# Editing a minibinder against a Fur family peroxide stress response regulator

The target is a Fur family transcriptional regulator of the peroxide stress response from Eubacteriales, possibly a single domain.

Target sequence: MVQTKQRQLILEAVRATNSHPTADELFQMIRRKLPTISLATVYRNLNFLSDIGEIRKLSMPGMPDRFDWRLDPHDHMICDDCGQVVDFALSGDLKQQIAQACGAQVAGYTLVAHGTCAHCMEHKV

Starting binder: ELRINARSTRTKNGIIIIFAVIVGGYAEFFYLYVDDDSSDEEVDRAFRRKFRRFMRRFLRRRGLLR

Structure prediction before any mutation:
Amino acid sequence: MVQTKQRQLILEAVRATNSHPTADELFQMIRRKLPTISLATVYRNLNFLSDIGEIRKLSMPGMPDRFDWRLDPHDHMICDDCGQVVDFALSGDLKQQIAQACGAQVAGYTLVAHGTCAHCMEHKV
Amino acid sequence: ELRINARSTRTKNGIIIIFAVIVGGYAEFFYLYVDDDSSDEEVDRAFRRKFRRFMRRFLRRRGLLR
Repeated sequence: MVQTKQRQLILEAVRATNSHPTADELFQMIRRKLPTISLATVYRNLNFLSDIGEIRKLSMPGMPDRFDWRLDPHDHMICDDCGQVVDFALSGDLKQQIAQACGAQVAGYTLVAHGTCAHCMEHKV
Repeated sequence: ELRINARSTRTKNGIIIIFAVIVGGYAEFFYLYVDDDSSDEEVDRAFRRKFRRFMRRFLRRRGLLR
């Protein structure tokens, strides 16, 4: 594995926040320290780090990819009102339930919920 | 304001990065193929060249550049 200052700085930027940043958001943070870096390099290194398991890539239909340094099993809810990403974990063996329901061996799954976060619910009432 | 979203798809020897460029409610896309063997410097150079050309065309079509 080739380690570069660019890759290390990108990894540090992801680890510095729990906001689940997009590549563009990370690029804006990083270019202040590395003005010559491009979004393409940031994005390629994020994919590489995700592929080797150093970070987690969150891919959602119709939305930009987001990146999470946390590797523990958890799922995400996206607030339809403010766009905040909320972490949660379900108890139980959802992977087994899916396998049982569809009659297949399940290697993995992606779960993304949509709704209204606690903060936005406060403003509705 | 300018926002750029990125996503990619895998090819045999690299990735195709698809950029959605969003300015003032207008959105357009451009692509960059990145070979697995390309250095970061090669990628940066290729991106800057293509993005500059793309942005000039995009802004001209919207009347934001003369």

All structures and binding outcomes here are computed predictions, not measurements.

## 1. A6→N, S39→E

The starting binder is the first reference. Its strand residue A6 rests against target Y43, and its loop residue S39 grazes target R44. The predicted binding outlook is negative. No reliable pose emerges. Polar asparagine may suit the aromatic ring poorly, though either edit could be responsible.

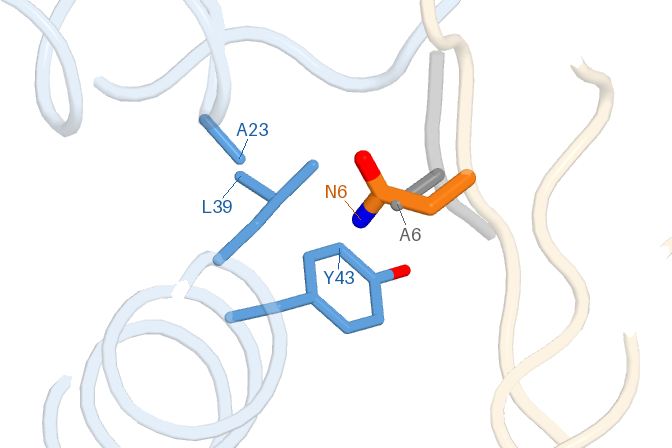
A6→N near target A23, L39 and Y43, with the old side chain gray, the new one orange and target residues blue. In every panel, a dashed line is a polar contact in that particular model; the discussion ignores those that don't recur across predictions.

## 2. N5→D

Binder N5, in the first strand, lies against target P64. Predicted affinity is similar to the reference's, so the edit is not kept. Aspartate makes the same contact, which probably depends more on shape than charge.

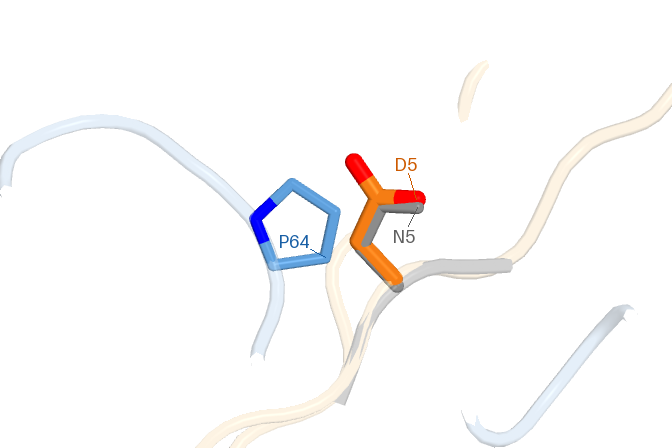
N5→D beside target P64.

## 3. D40→N, F47→Q

In the binder's helix, D40 forms a salt bridge with target R44, packs against target T41 and shares a backbone hydrogen bond with it. Binder F47 covers target S38 and A40. One would expect this variant to bind far more weakly than the reference. Its placement is uncertain. Losing the charge, the aromatic ring or both could explain the drop.

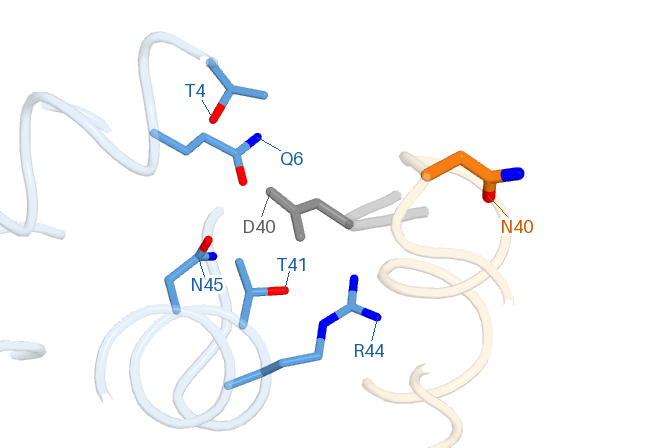
D40→N, overlaid on the reference pose, near target T41, R44 and N45.

## 4. D36→G, S39→N, D44→L, F47→Y

Binder loop residues D36 and S39 brush target R44. Binder D44 hydrogen-bonds to target S38 and T41, while F47 lies on target S38 and A40. Together, these edits yield a much looser predicted binder. The model finds no dependable pose. Leucine cannot replace aspartate's side-chain hydrogen bonds, making it a plausible cause among the four.

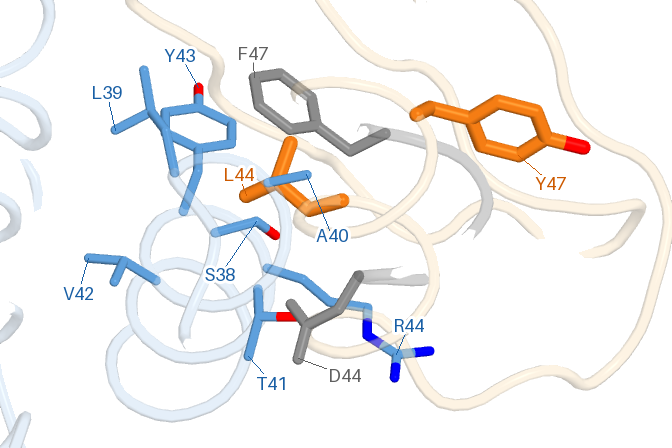
D44→L and F47→Y, overlaid on the reference pose, near target S38, A40 and T41.

## 5. D36→N, D40→E

Binder D36 sits at the edge of target R44, while D40 engages both that arginine and target T41. Introducing these edits sharply lowers predicted affinity. No convincing complex forms. Glutamate preserves the charge but reaches farther, so length may matter here, although the lost charge at D36 could also contribute.

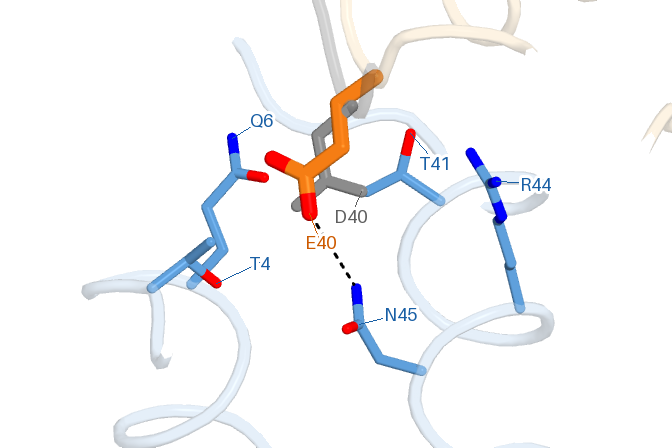
D40→E near target T41, R44 and N45.

## 6. F19→Y

Binder F19, in the second strand, packs against target L39 and A40. The predicted outlook is strongly negative. One added hydroxyl leaves the pose unresolved, suggesting that this nonpolar patch has little room or no partner for it.

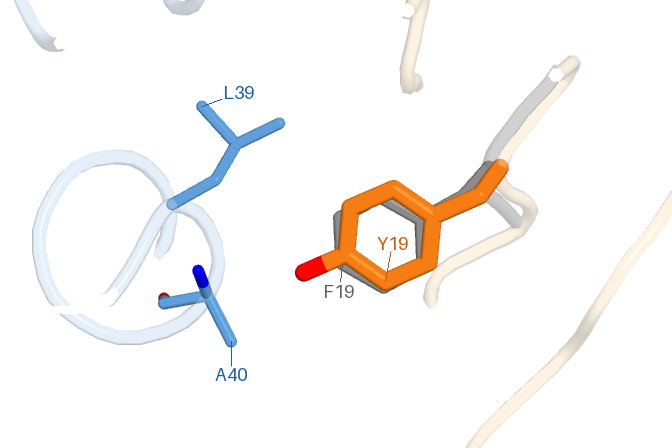
F19→Y, overlaid on the reference pose, beside target L39 and A40.

## 7. F19→D, R48→N

Binder F19 covers target L39 and A40, and the helix residue R48 hydrogen-bonds to the backbone of target T36. Predicted affinity is far below the reference's. The binder has no trustworthy placement. Putting a charge against nonpolar side chains is probably costly, but the two edits are not separated.

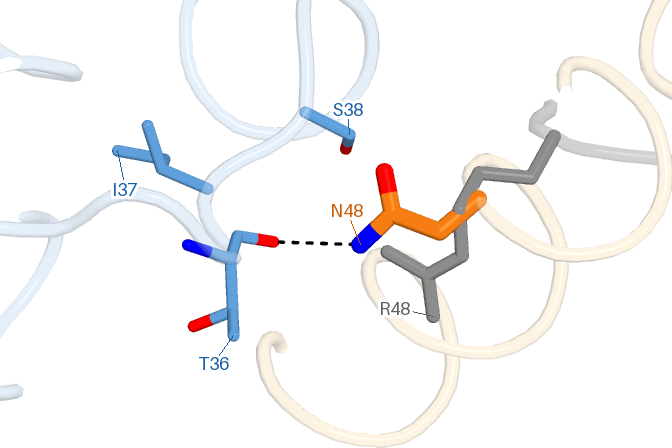
R48→N near target T36, I37 and S38.

## 8. E41→P

Binder E41, near the start of the helix, makes no lasting target contact. One would expect this variant to bind much more weakly. No reliable pose remains, and lost E41 contacts cannot explain that. Proline may distort the backbone between binder D40 and D44.

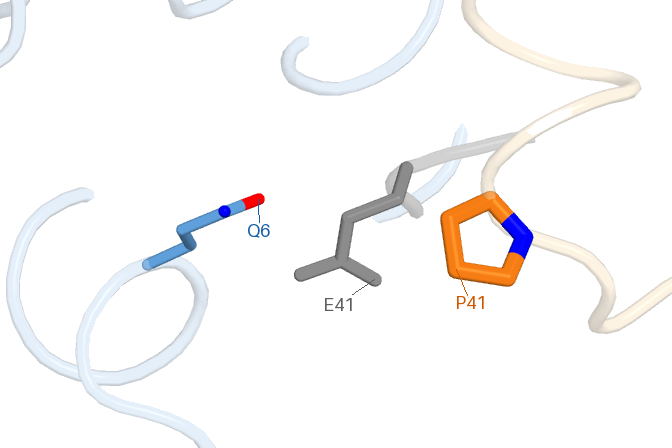
E41→P, overlaid on the reference pose, near target Q6.

## 9. I15→M

Binder I15, in the second strand, only skims target N47. The edit yields a tighter predicted binder, which becomes the reference. M15 lightly touches target R44. A flexible, unbranched side chain may fit this edge better, but such faint contact does not explain the gain.

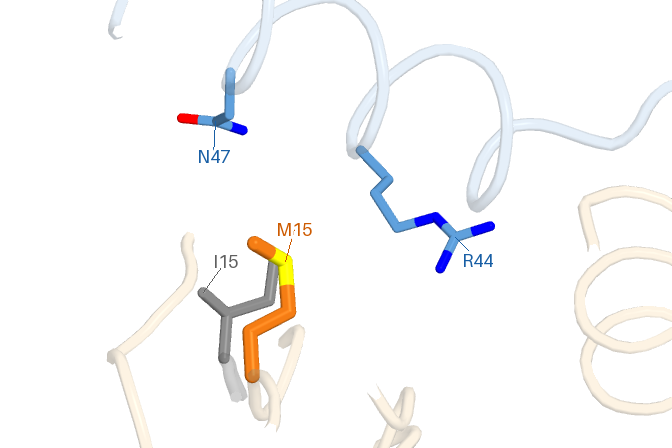
I15→M near target R44 and N47.

## 10. I17→E, V34→I, D35→E, F47→M

On the binder's strands, I17 meets target A40 and Y43, V34 leans on target R44, and D35 shares a backbone hydrogen bond with that arginine. Binder F47 covers target S38 and A40. Introducing these edits greatly lowers predicted affinity.

The packing partners persist, and E17 adds a hydrogen bond to the backbone of target R44, but E35 loses its bond. That loss, a partly buried charge at 17 or the missing ring at 47 may outweigh the addition.

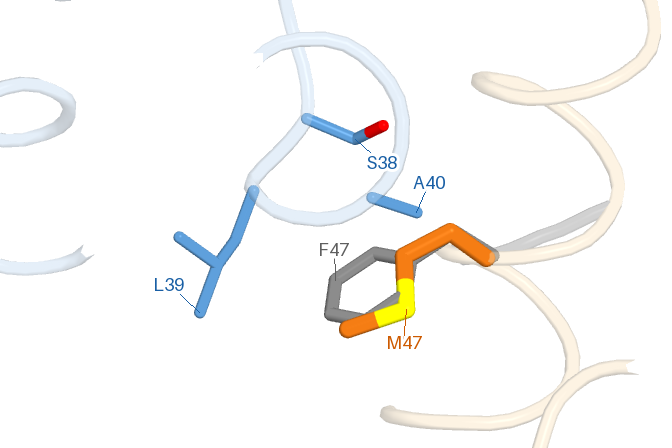
F47→M beside target S38, L39 and A40.

## 11. L2→M, N5→D, S38→A, F47→Y

Binder L2 has no persistent target contact, and N5 touches target P64. Binder S38, in a loop, shares a backbone hydrogen bond with target R44, while F47 sits on target S38 and A40. The predicted outlook is positive, and all four edits enter the reference.

The contacts at these positions are unchanged, leaving the gain unexplained. N5→D was neutral alone. Alanine preserves the backbone bond, and tyrosine's acceptance here suggests that it was not the main problem in variant 4.

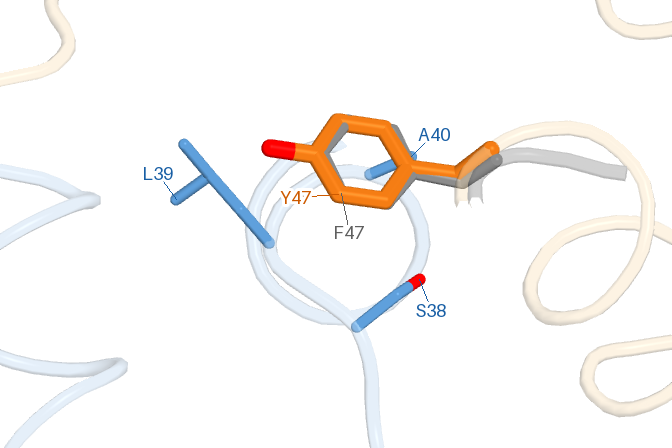
F47→Y beside target S38, L39 and A40.

## 12. R3→K, V43→R, D44→G, Y47→F

Binder R3 grazes target D24. Along the binder's helix, V43 touches target A40, D44 packs against target I37 and S38 and hydrogen-bonds to target S38 and T41, and Y47 covers target S38 and A40. Predicted affinity falls far below the reference's.

The pose becomes uncertain. Glycine removes side-chain hydrogen bonds and may loosen the helix, while arginine may crowd target A40.

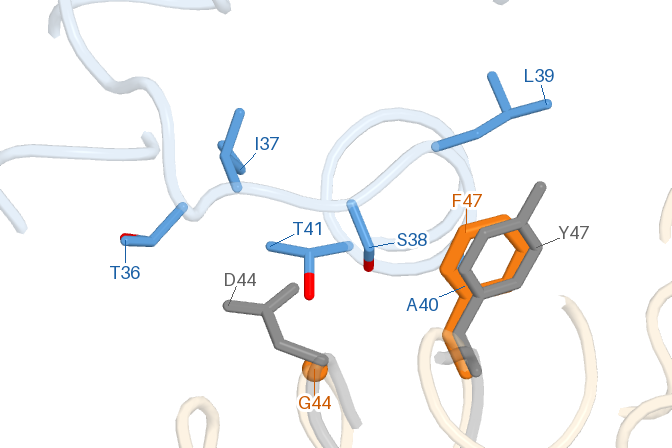
D44→G and Y47→F, overlaid on the reference pose, near target S38, A40 and T41.

## 13. A6→V, A20→K

Binder A6 touches target Y43, while A20, in the second strand, has no regular target partner. One would expect this variant to bind more tightly, and it becomes the reference.

V6 now packs against target A23, L39 and Y43 and pairs backbones with target D65. K20 stays out of contact. Binder I4 gains a backbone hydrogen bond with target D24, and M15 settles against target N47, while binder R7 loses its bond to the backbone of target M63. Valine plausibly fills a hydrophobic hollow and steadies the strand, though it is not tested alone.

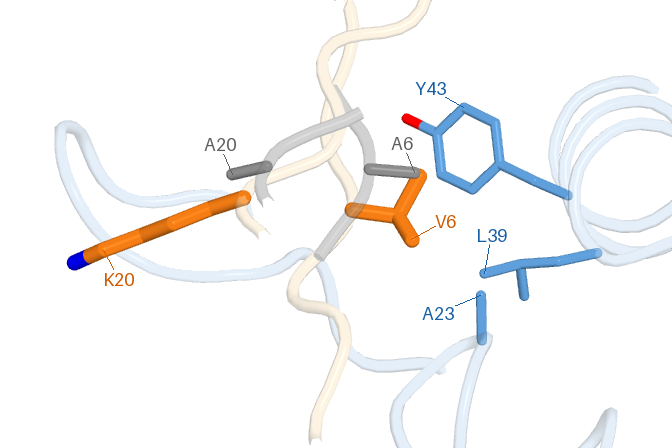
A6→V and A20→K, with target A23, L39 and Y43.

## 14. V6→M, D40→Y

Binder V6 nestles among target A23, L39 and Y43, and D40 engages target T41 and R44. These edits yield a far looser predicted binder. No credible pose is found. Methionine may overfill the hollow, and tyrosine replaces a salt bridge partner with a bulky neutral ring.

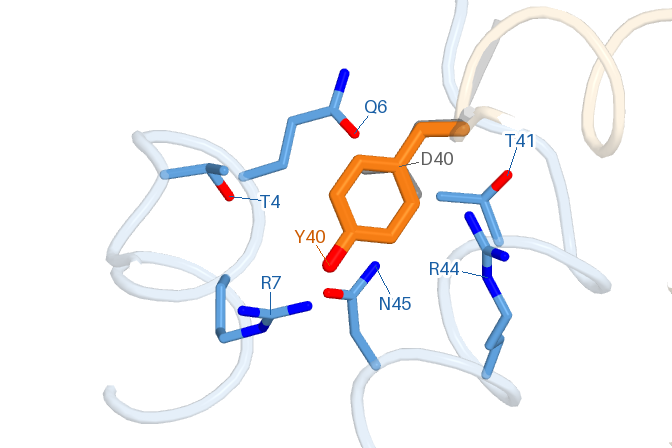
D40→Y, overlaid on the reference pose, near target T41, R44 and N45.

## 15. R48→N, R49→A

Binder R48 bonds to the backbone of target T36, while its helix neighbor R49 makes no consistent target contact. Introducing these edits leaves predicted affinity about the same, so the reference stands.

N48 merely brushes target S38, and binder S39 gains a backbone hydrogen bond with target R44. The T36 bond appears dispensable or compensated, which points toward F19→D as the liability in variant 7.

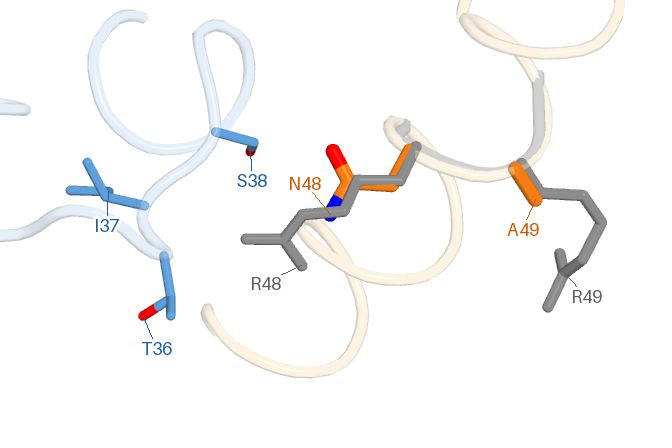
R48→N and R49→A near target T36, I37 and S38.

## 16. T11→V, D40→L, Y47→F, R48→N

Binder loop residue T11 makes no stable target contact. Binder D40 holds target T41 and R44, Y47 spans target S38, L39 and A40, and R48 reaches target T36. The predicted outlook is strongly negative.

The pose shifts. L40 lies against target Q3 and R44 without a salt bridge, F47 no longer reaches target L39, and N48 only skims target S38. Binder M15 and V43 lose packing, and D44 loses its bond to the backbone of target S38. Removing D40 is the leading suspect, since every variant lacking it fares badly, albeit always with other edits.

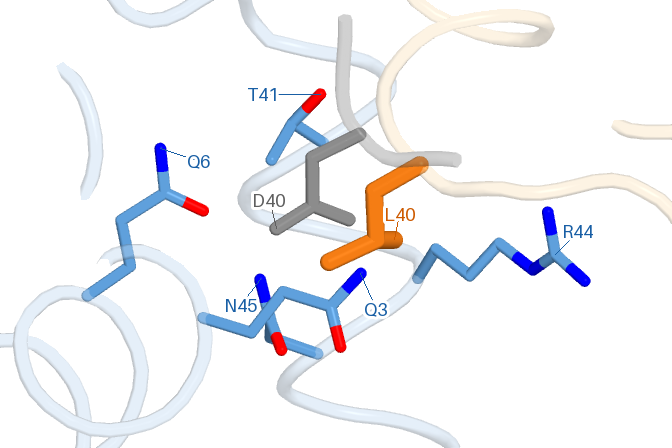
D40→L near target Q3, T41 and R44.

## 17. F19→Y, S39→E, Y47→F, R48→E

Binder F19 and Y47 both meet target L39 and A40, with Y47 also covering target S38. Binder S39 grazes target R44, and R48 bonds to target T36. Predicted affinity is far lower than the reference's.

Y19 retains only target L39, and F47 only target A40. E39 still just brushes target R44, and E48 has no lasting partner. Binder V43 picks up target R44, but D40 loses target T41 and M15 loses target N47. F19→Y, harmful alone in variant 6, probably contributes.

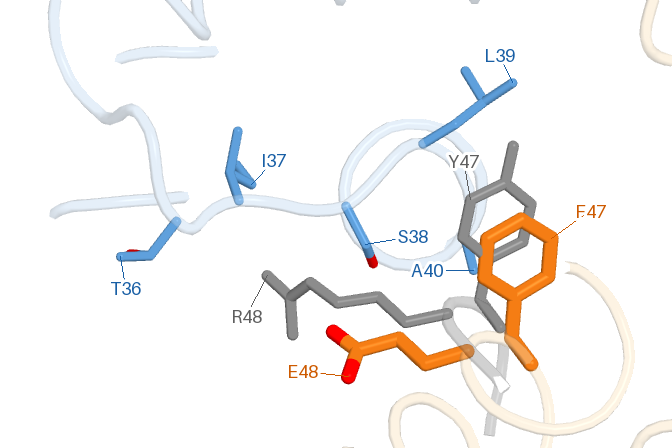
Y47→F and R48→E near target T36, S38, L39 and A40.

## What this target wants from a binder

Variant 13 is the best design, carrying L2→M, N5→D, A6→V, I15→M, A20→K, S38→A and F47→Y. It is predicted to bind far better than the starting binder, with a confidently modeled interface.

Final binder: EMRIDVRSTRTKNGMIIIFKVIVGGYAEFFYLYVDDDASDEEVDRAYRRKFRRFMRRFLRRRGLLR

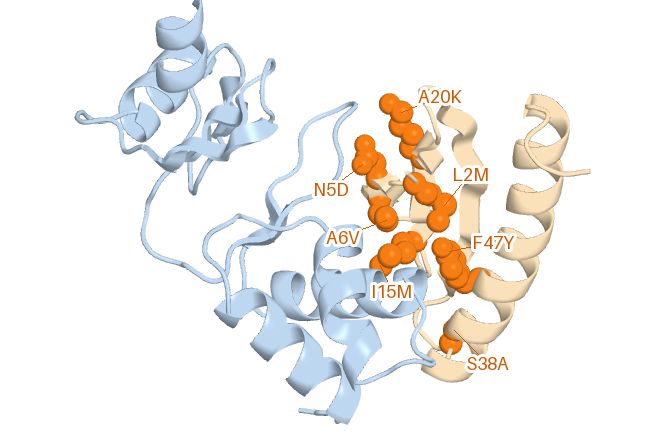
The final complex, with the target pale blue, the binder pale orange and changed side chains as orange spheres.

The predictions favor nonpolar coverage of target A23, L39, A40 and Y43. The binder supplies it through I4, a compact valine at 6, I17, phenylalanine at 19, V43 and an aromatic ring at 47. Methionine is preferred over isoleucine at binder position 15, beside target N47.

They also favor short acidic side chains at binder positions 40 and 44, with D40 facing target T41 and R44, and D44 bonding to target S38 and T41. Backbone hydrogen bonds link binder I4, V6 and S8 to target D24, D65 and Y43, respectively, and binder D35 and A38 to target R44. Binder positions 5, 48 and 49 tolerate some change.

The clearest edits to avoid are F19→Y and E41→P, each predicted to be very damaging alone. On evidence from combined edits, the predictions also disfavor replacing D40 or D44, or putting polar or charged side chains into the hydrophobic patch.